# Substitutions in a minibinder against an HTH TetR-type protein

The target is an HTH TetR-type domain-containing protein from Alphaproteobacteria.

Target sequence: MTPRQRGRPAARDGGVDPQVILSHALDMVEQGGLDALTMRALAARSGVTPMTIYHHFHDQDGLIKSMAERAFAAVAVPKAATGRTAIAELLGAYHATIIRHPALLLAVFRRPAAHPVQALVLTDTLEQLVTGMGLPPDSARRWTHILIDHTHGAALAVAREGTLPSQVLAVTADHAAAVALLLGGLAAAGRT

Starting binder: DDDDDDDDDDRFDEEAVELIMKSYSNFHRELSDIIEELEEKLDDAADDDDPDEVKDYAFFIKILRKRKRLFRAFVLALIEEARRKA

Here is the predicted structure of the unmutated complex.
Amino acid sequence: MTPRQRGRPAARDGGVDPQVILSHALDMVEQGGLDALTMRALAARSGVTPMTIYHHFHDQDGLIKSMAERAFAAVAVPKAATGRTAIAELLGAYHATIIRHPALLLAVFRRPAAHPVQALVLTDTLEQLVTGMGLPPDSARRWTHILIDHTHGAALAVAREGTLPSQVLAVTADHAAAVALLLGGLAAAGRT
Amino acid sequence: DDDDDDDDDDRFDEEAVELIMKSYSNFHRELSDIIEELEEKLDDAADDDDPDEVKDYAFFIKILRKRKRLFRAFVLALIEEARRKA
């Protein structure tokens, strides 16, 4: 509680990049599930003290939020133009990320304080794209949630079934096909 | 070209409807379990006299319930449409 902590250099916590710590945390969850992730185990893996972990991430919720922000960072950055292709690309990237990190997604759903900023960015980006297909605001928001939650359900089914690497292309194609049907229905709704 | 514009075509509706229904079933199951857990945490927060935490859990539960209802309503409409085309 002293001013001394405020005045220390950027390297005051041992110089370890917090992004390196997050990479270790994601590896630990991927290898051993969320139960493997403790502040002490992460500190040991990262070569720092548990106090350094608390300094960067504050508590378990802050750590999980930061992990989710890192894991889902690329999802909210569309590369495609507009319309159906952009929507499908965004949802496909989200689907692929959930398959890699299902325990992390479920942890976020259980922890209101761990919601990543990317959840807002994903929702807003998708809603803008859906609105661009000709829907009024309330309808665009409802369709946005339907598309996102379909993707949640599809990806969690894959994780629950223990999808093998040889099956990933097929389940990705299935998700894309279902999204195409949803987008057809959305386009029809926009014309009325 | 015409086939791409006809969303009511039965050729692909059955498979895609099944995929969407499976997605809904998994979403509903997971969120129902999570909401139950959150309701327990909300009760714990109330017992601990932590009103900010109670508000956070209550708001989050409300959002998740609204999402479940929305998706359910959509799936029921989808099933009704598929029945009329069968």
């Amino acid at each position: 509680m002293t001013p001394r902590q405020r005045g220390r250099p950027a390297a005051r916590d041992g110089g370890v990049d917090p992004q390196v710590i997050l990479s270790h945390a994601l590896d630990m969850v991927e290898q051993g599930g969320l139960d493997a992730l403790t502040m002490r185990a992460l500190a040991a893996r990262s070569g720092v003290t548990p106090m350094t972990i608390y300094h960067h991430f504050h508590d378990q919720d802050g750590l999980i939020k930061s992990m989710a922000e890192r894991a889902f960072a690329a999802v909210a950055v569309p590369k495609a133009a507009t319309g159906r292709t952009a929507i499908a690309e965004l949802l496909g990237a989200y689907h692929a990320t959930i398959i890699r990190h299902p325990a992390l997604l479920l942890a976020v759903f259980r922890r209101p304080a761990a919601h990543p900023v990317q959840a807002l960015v994903l929702t807003d980006t998708l809603e803008q794209l859906v609105t661009g297909m000709g829907l009024p605001p309330d309808s665009a928001r409802r369709w946005t949630h339907i598309l996102i939650d379909h993707t949640h359900g599809a990806a969690l089914a894959v994780a629950r079934e223990g999808t093998l690497p040889s099956q990933v292309l097929a389940v990705t194609a299935d998700h894309a096909a279902a999204v195409a049907l949803l987008l057809g229905g959305l386009a029809a709704a926009g014309r009325t | 070209d015409d086939d791409d514009d006809d969303d009511d075509d039965d050729r692909f509706d059955e498979e895609a409807v099944e995929l969407i229904m499976k997605s809904y079933s998994n979403f509903h199951r997971e969120l129902s379990d999570i909401i139950e857990e959150l309701e327990e945490k909300l009760d714990d927060a109330a017992d601990d006299d932590d009103p900010d935490e109670v508000k956070d859990y209550a708001f989050f539960i409300k959002i998740l319930r609204k999402r479940k209802r929305l998706f359910r309503a959509f799936v029921l409409a989808l099933i009704e449409e598929a029945r009329r085309k069968a």

All structures and outcomes here are computed predictions, with no experimental measurement behind them.

## Step 1

Putting alanine in place of Ser23, valine in place of Ile34 and aspartate in place of Glu37, all in the binder's first helix, gives a stronger predicted binder.

Ala23 gives up serine's hydrogen bonds to the target's His150 but still nestles against His150, Gly153 and Ala154, a surface that plausibly suits a small nonpolar group. Val34 keeps the contacts with target Phe109 and Arg110, and Asp37 keeps the salt bridge to Arg110, whose backbone now also hydrogen-bonds to binder Lys41. Shorter side chains may let the helix settle closer, though none can be credited alone. This variant becomes the parent sequence.

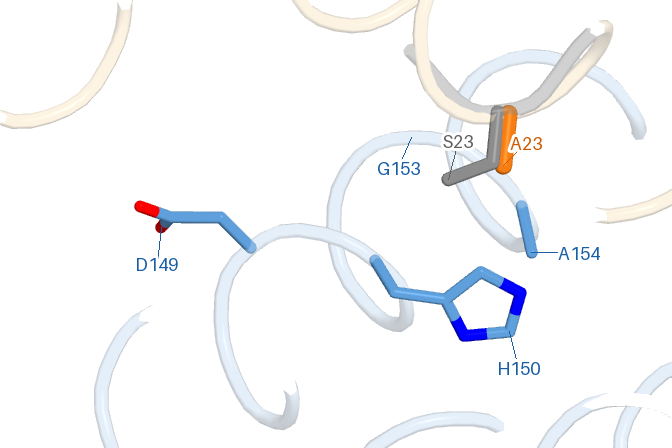
Alanine in place of Ser23 near target Asp149, His150, Gly153 and Ala154, with the old side chain gray, the new one orange and target residues blue. Dashes in these pictures mark polar contacts in a single prediction; the discussion ignores those that don't recur across predictions.

## Step 2

With isoleucine in place of Val17, methionine in place of Ala23 and glutamate in place of Asp37, the binder is predicted to bind far worse than the parent sequence.

No reliable placement emerges, so the new contacts are unknown. Val17 only grazes target Leu181, and Glu37 already formed a salt bridge in the starting design. That leaves methionine as the likeliest culprit, too long for the space by target Gly153. The parent sequence stays.

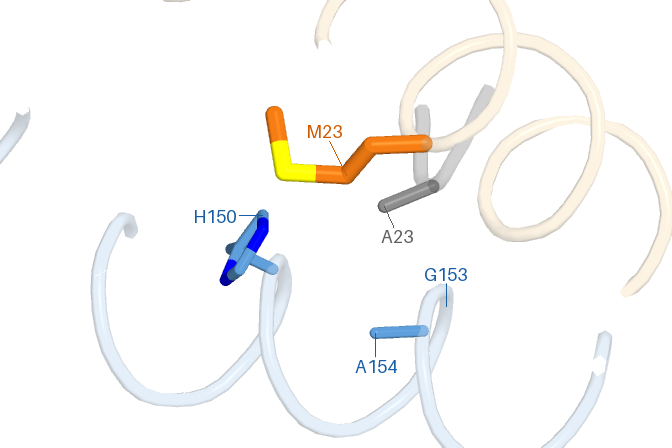
Methionine in place of Ala23, overlaid on the earlier pose beside target His150, Gly153 and Ala154.

## Step 3

The binder receives tyrosine in place of Arg29, tryptophan in place of Phe60 and tryptophan in place of Phe74. Predicted binding is essentially unchanged.

Tyr29 still leans on target Arg160, without the like-charge pairing. In the second helix, Trp60 keeps target Pro112 and His115 and adds a hydrogen bond to the Phe109 backbone, while Trp74 keeps target Trp143, Ile146 and Leu182. The larger rings seem to fit, but the better-looking contacts bring no net gain, and the variant is set aside.

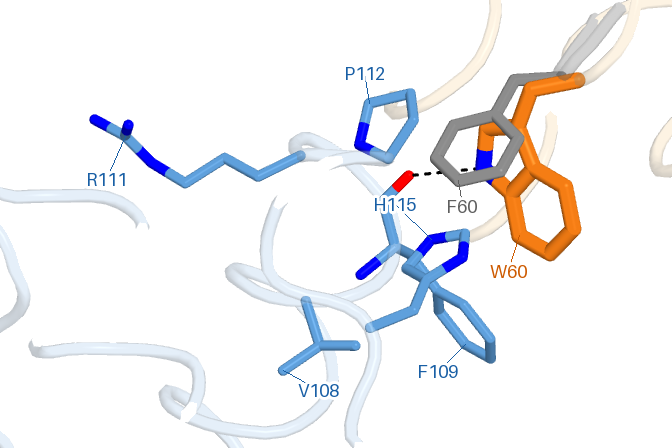
Tryptophan in place of Phe60, with target Phe109, Pro112 and His115.

## Step 4

With valine in place of Ala23, arginine in place of Asp37 and lysine in place of Leu70, the modelled complex is much less stable.

The binder docks differently. Val23 moves to target Leu181 and Leu182, Arg37 ends up by target Ala157, and Lys70 has no lasting partner. Each substitution could disfavor the original arrangement: valine adds bulk at a close approach, arginine would repel target Arg110, and lysine brings positive charge where leucine lay against target Arg142, His145 and Ile146. None is kept.

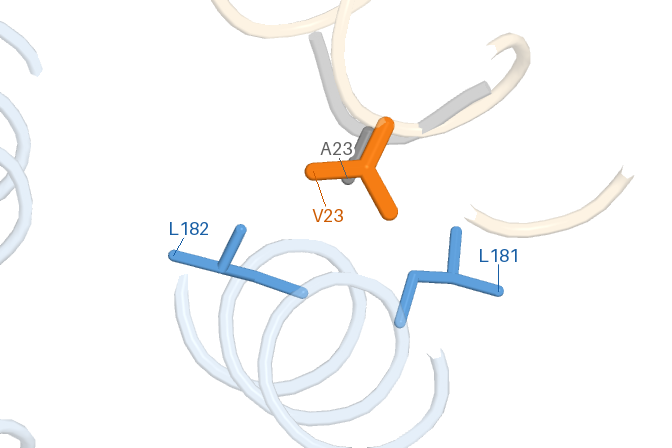
Valine in place of Ala23 near target Leu181 and Leu182, with the old binder overlaid on the new pose.

## Step 5

Serine in place of Ile20, together with phenylalanine in place of Leu64, raises the binder's predicted affinity.

Ile20 filled a spot among target His150, Ala178, Leu181 and Leu182. Serine trades that packing for a hydrogen bond to His150, while binder Glu15 reaches Leu181 and binder Leu19 gains Ala177 and Ala178. In the second helix, Phe64 rests against target Phe109, which leucine hardly reached. Either the reseated first helix or the aromatic pairing could explain the gain. This is the new parent sequence.

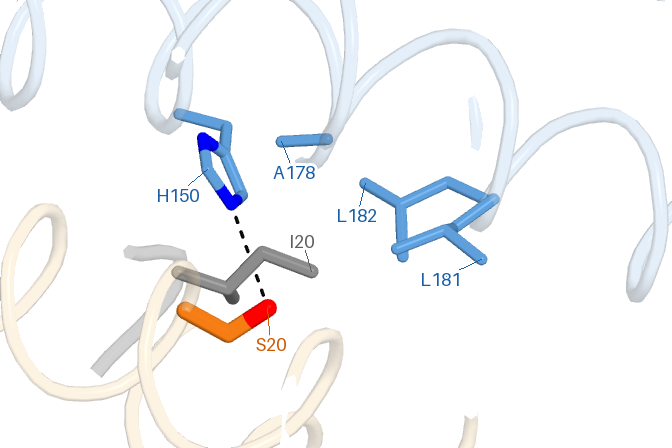
Serine in place of Ile20, with target His150, Ala178, Leu181 and Leu182.

## Step 6

Carrying tyrosine in place of Leu19, glutamine in place of Lys41 and alanine in place of Asp47, the binder is expected to bind worse than the parent sequence.

Tyr19 keeps target Asp174 and Ala178 and trades Ala177 for Ala154 and His175. Meanwhile binder Phe12, Glu15 and Ala16 all lose target Leu181, suggesting that the ring levers this end of the helix away. Gln41 retains the hydrogen bond to the target's Arg110 backbone, and position 47 makes no lasting contact either way. The parent sequence is retained.

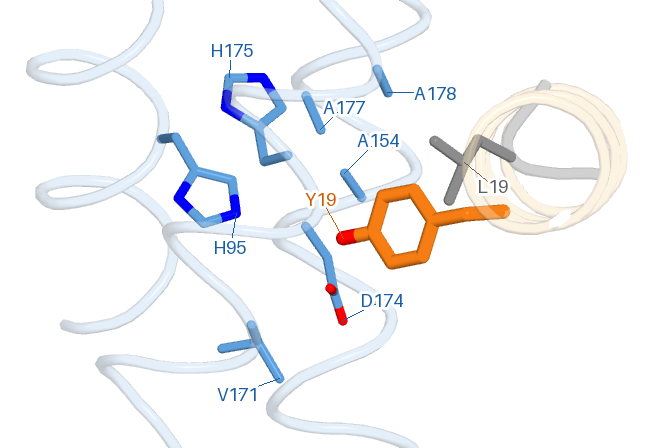
Tyrosine in place of Leu19, with target Ala154, Asp174, His175, Ala177 and Ala178.

## Step 7

This step puts leucine in place of Phe27, leucine in place of Phe60 and phenylalanine in place of Leu70. Predicted binding declines sharply.

The binder shifts on the target. Leu27 keeps target Asp149 but loses His152, and Leu60 keeps Pro112 but loses His115. Phe70 only brushes target Arg142, where leucine engaged both Arg142 and Ile146. Two ring-to-histidine contacts disappear together, but their cost cannot be separated from that of position 70. The variant is dropped.

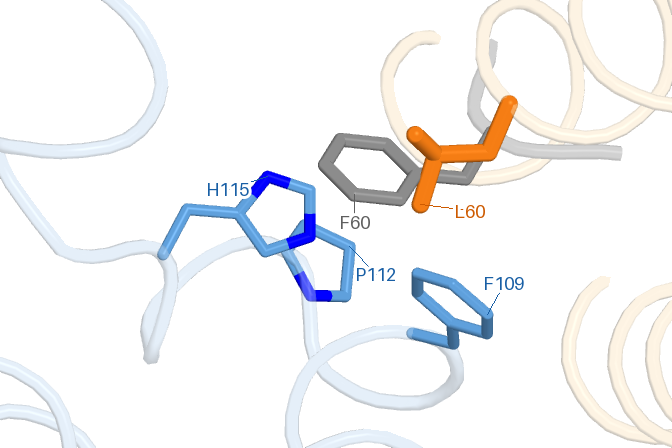
Leucine in place of Phe60, with target Phe109, Pro112 and His115.

## Step 8

With methionine in place of Leu19, tryptophan in place of Glu30 and tyrosine in place of Phe71, the complex is predicted to be far less stable.

Trp30 spreads over target Leu105, Leu106, Phe109 and Leu156 but forfeits the salt bridge to Arg160. Met19 barely reaches the target. Tyr71 gains a hydrogen bond to target His150, while binder Ser20 loses its own and binder Asn26 loses one to the target's Gly153 backbone. The extra hydrophobic contact apparently cannot repay these losses, so the parent sequence stands.

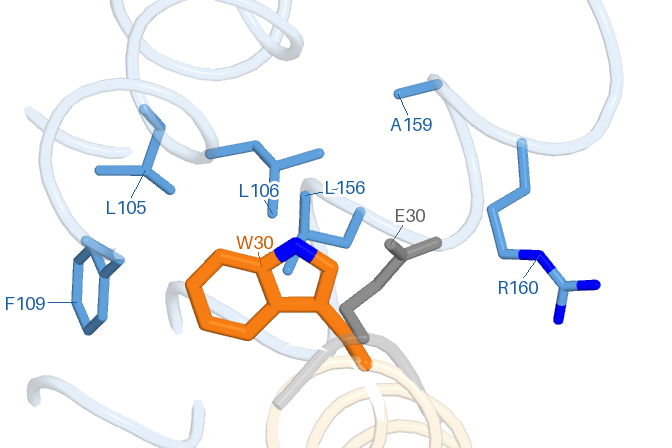
Tryptophan in place of Glu30, with target Leu105, Leu106, Phe109, Leu156 and Arg160.

## Step 9

Lysine in place of Phe12 and tyrosine in place of Leu19 leave a much weaker predicted binder.

Phe12 covered target Leu181, whereas the charged lysine finds no stable partner. Tyr19 touches the same residues as in step 6, and binder Glu15 again loses Leu181. Uncovering that hydrophobic side chain probably contributes to the drop. Neither substitution is kept.

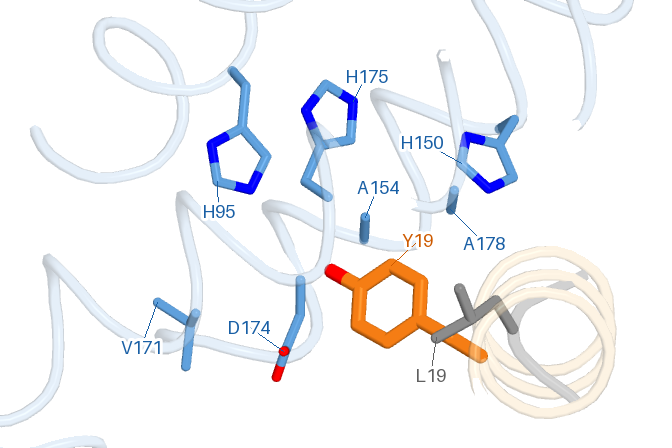
Tyrosine in place of Leu19, with target Ala154, Asp174, His175 and Ala178.

## Step 10

Carrying isoleucine in place of Asn26, arginine in place of Phe27 and aspartate in place of Leu38, the binder is predicted to bind much worse than the parent sequence.

Its position on the target is too uncertain to read contacts from. Isoleucine cannot replace asparagine's side-chain hydrogen bond to the target's Gly153 backbone, and charges replace the nonpolar groups that lay against target Asp149, His152 and Arg110. Arg27 and Asp38 could in principle form salt bridges, but matching charges are evidently not enough here. The parent sequence stays.

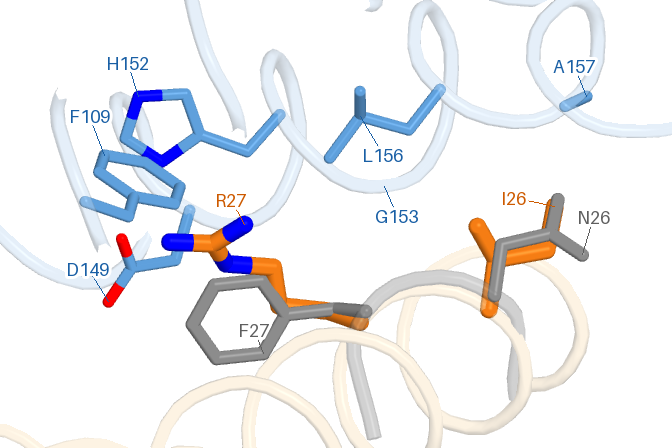
Arginine in place of Phe27 and isoleucine in place of Asn26, overlaid on the earlier pose near target Asp149, His152, Gly153 and Ala157.

## Step 11

Next come tyrosine in place of Leu19 and aspartate in place of Glu30. The computed outcome is a steep fall in binding.

Asp30 preserves the salt bridge to target Arg160 but no longer reaches Leu106 and Leu156, so glutamate's extra carbon seems useful. Tyr19 sits as before, and binder Asn26 loses its hydrogen bond to target Gly153. All three Tyr19 variants fare worse in prediction, which casts suspicion on the ring, although it is never tested alone. This variant is discarded.

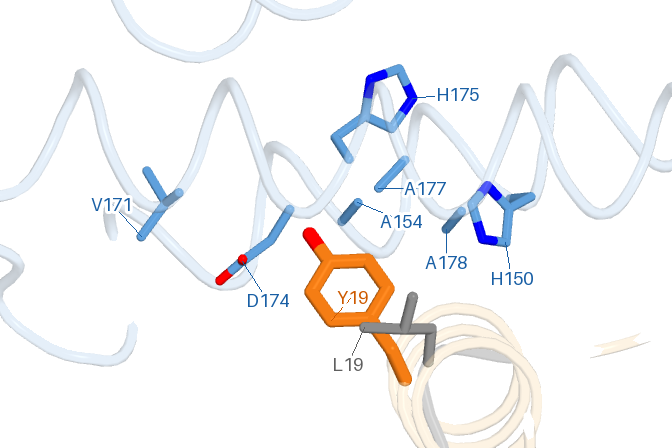
Tyrosine in place of Leu19 among target Ala154, Asp174, His175 and Ala178.

## Step 12

With phenylalanine in place of Leu70 and histidine in place of Phe71, the modelled complex loses a great deal of stability.

Phe70 touches the same target residues as leucine, Arg142 and Ile146. His71 hydrogen-bonds to target Asp149 but gives up the contact with His150. A polar ring may be a poor substitute there, though Phe70 also appears in step 7 and could share the blame. The parent sequence is unchanged.

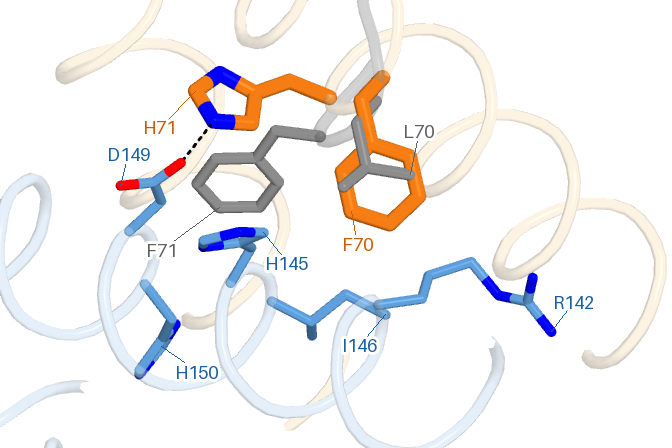
Phenylalanine in place of Leu70 and histidine in place of Phe71, with target Arg142, Ile146, Asp149 and His150.

## Step 13

Asparagine in place of Ser20, tryptophan in place of Val34 and asparagine in place of Phe71 make the binder far weaker in prediction.

No dependable docking is found, so any explanation is tentative. Tryptophan may crowd target Phe109 and Arg110, Asn71 removes the ring beside target Asp149 and His150, and Asn20 may not reproduce serine's hydrogen bond to His150. None goes forward.

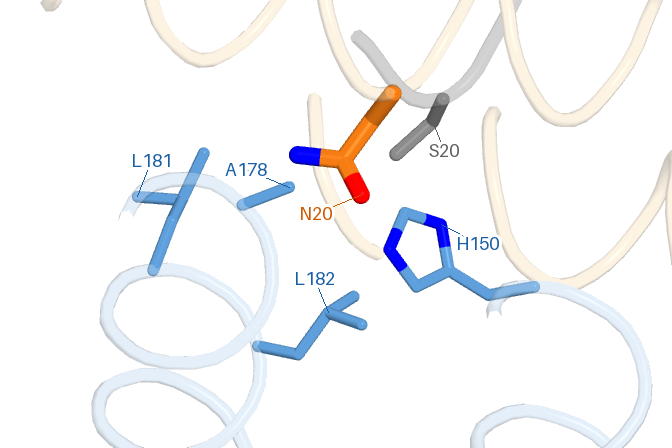
Asparagine in place of Ser20, with target His150, Ala178, Leu181 and Leu182.

## Step 14

With alanine in place of Leu19 and valine in place of Ala23, the binder is expected to bind far worse than the parent sequence.

Ala19 falls short of target Asp174, Ala177 and Ala178. Val23 adds a contact with target Ala154, but binder Ser20 loses its hydrogen bond to His150, and binder Glu15 and Ala16 lose Leu181. Plausibly leucine's support is missed while valine props the helix up, in line with steps 2 and 4. The parent sequence holds.

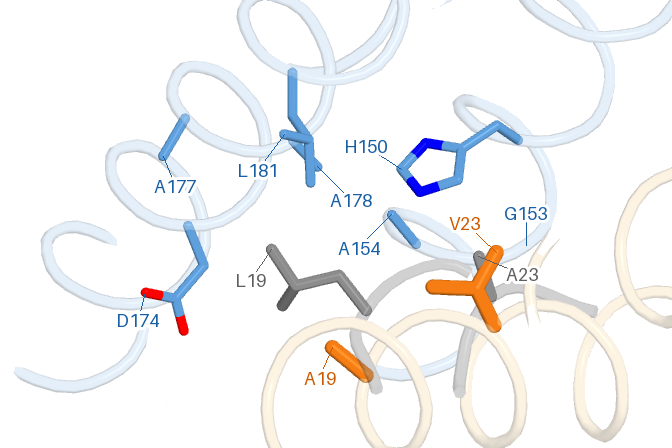
Valine in place of Ala23 and alanine in place of Leu19, with target His150, Gly153, Ala154, Asp174, Ala177 and Ala178.

## Step 15

The binder takes alanine in place of Glu14, isoleucine in place of Val17 and glutamine in place of Phe60. Predicted binding stays about level.

Positions 14 and 17 have no lasting target contact before or after. Gln60 keeps target Pro112 and loses His115, while binder Phe12 moves from target Leu181 to Trp143, Leu182 and Gly185. A ring at 60 thus looks dispensable, pointing toward positions 27 and 70 for the drop in step 7. The variant is not adopted.

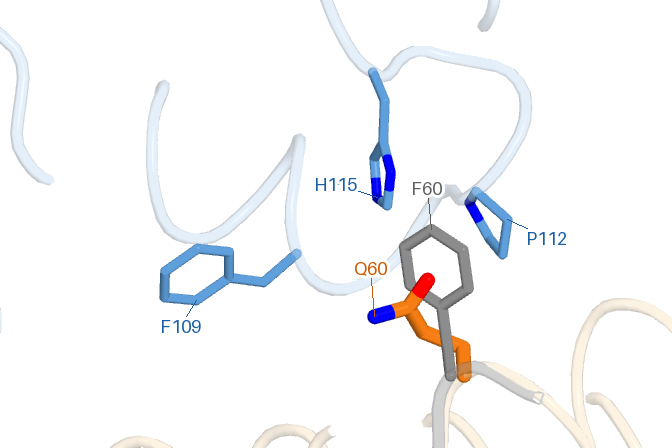
Glutamine in place of Phe60, with target Phe109, Pro112 and His115.

## What the target wants

The best design comes from step 5. It carries Ser20, Ala23, Val34, Asp37 and Phe64, has a confidently modelled interface, and is predicted to bind better than the start.

Final binder: DDDDDDDDDDRFDEEAVELSMKAYSNFHRELSDVIEDLEEKLDDAADDDDPDEVKDYAFFIKIFRKRKRLFRAFVLALIEEARRKA

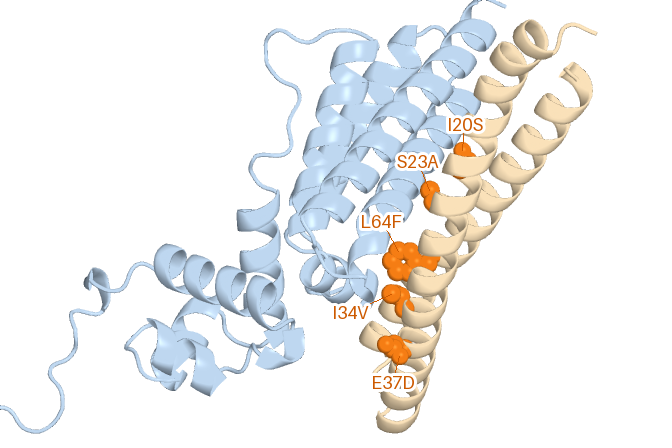
The final complex, with the target pale blue, the binder pale orange and the substituted side chains as orange spheres.

Since substitutions always come in groups, these preferences are inferences. Along the binder's first helix, the predictions favor Phe12 and Leu19 against the target surface from Asp174 to Leu181, followed by small residues, Ser20 and Ala23, near target His150 and Gly153. Asn26 supplies a hydrogen bond to the target backbone, and Phe27 a ring against target His152. Glu30 offers both reach to target Leu106 and Leu156 and a charge for Arg160. Target Arg110 is best met by compact Val34, acidic Asp37 and nonpolar Leu38.

On the second helix, they favor Phe64 against target Phe109, and Leu70, Phe71 and an aromatic at 74 along the target helix from Arg142 to His150. Binder Arg67 pairs with target Asp149 but is never varied, and positions 29 and 60 appear tolerant.

The predictions argue against side chains larger than serine at 23, replacing Leu19 or Leu70, shortening Glu30, a positive charge at 37, and polar replacements for Phe27 or Phe71.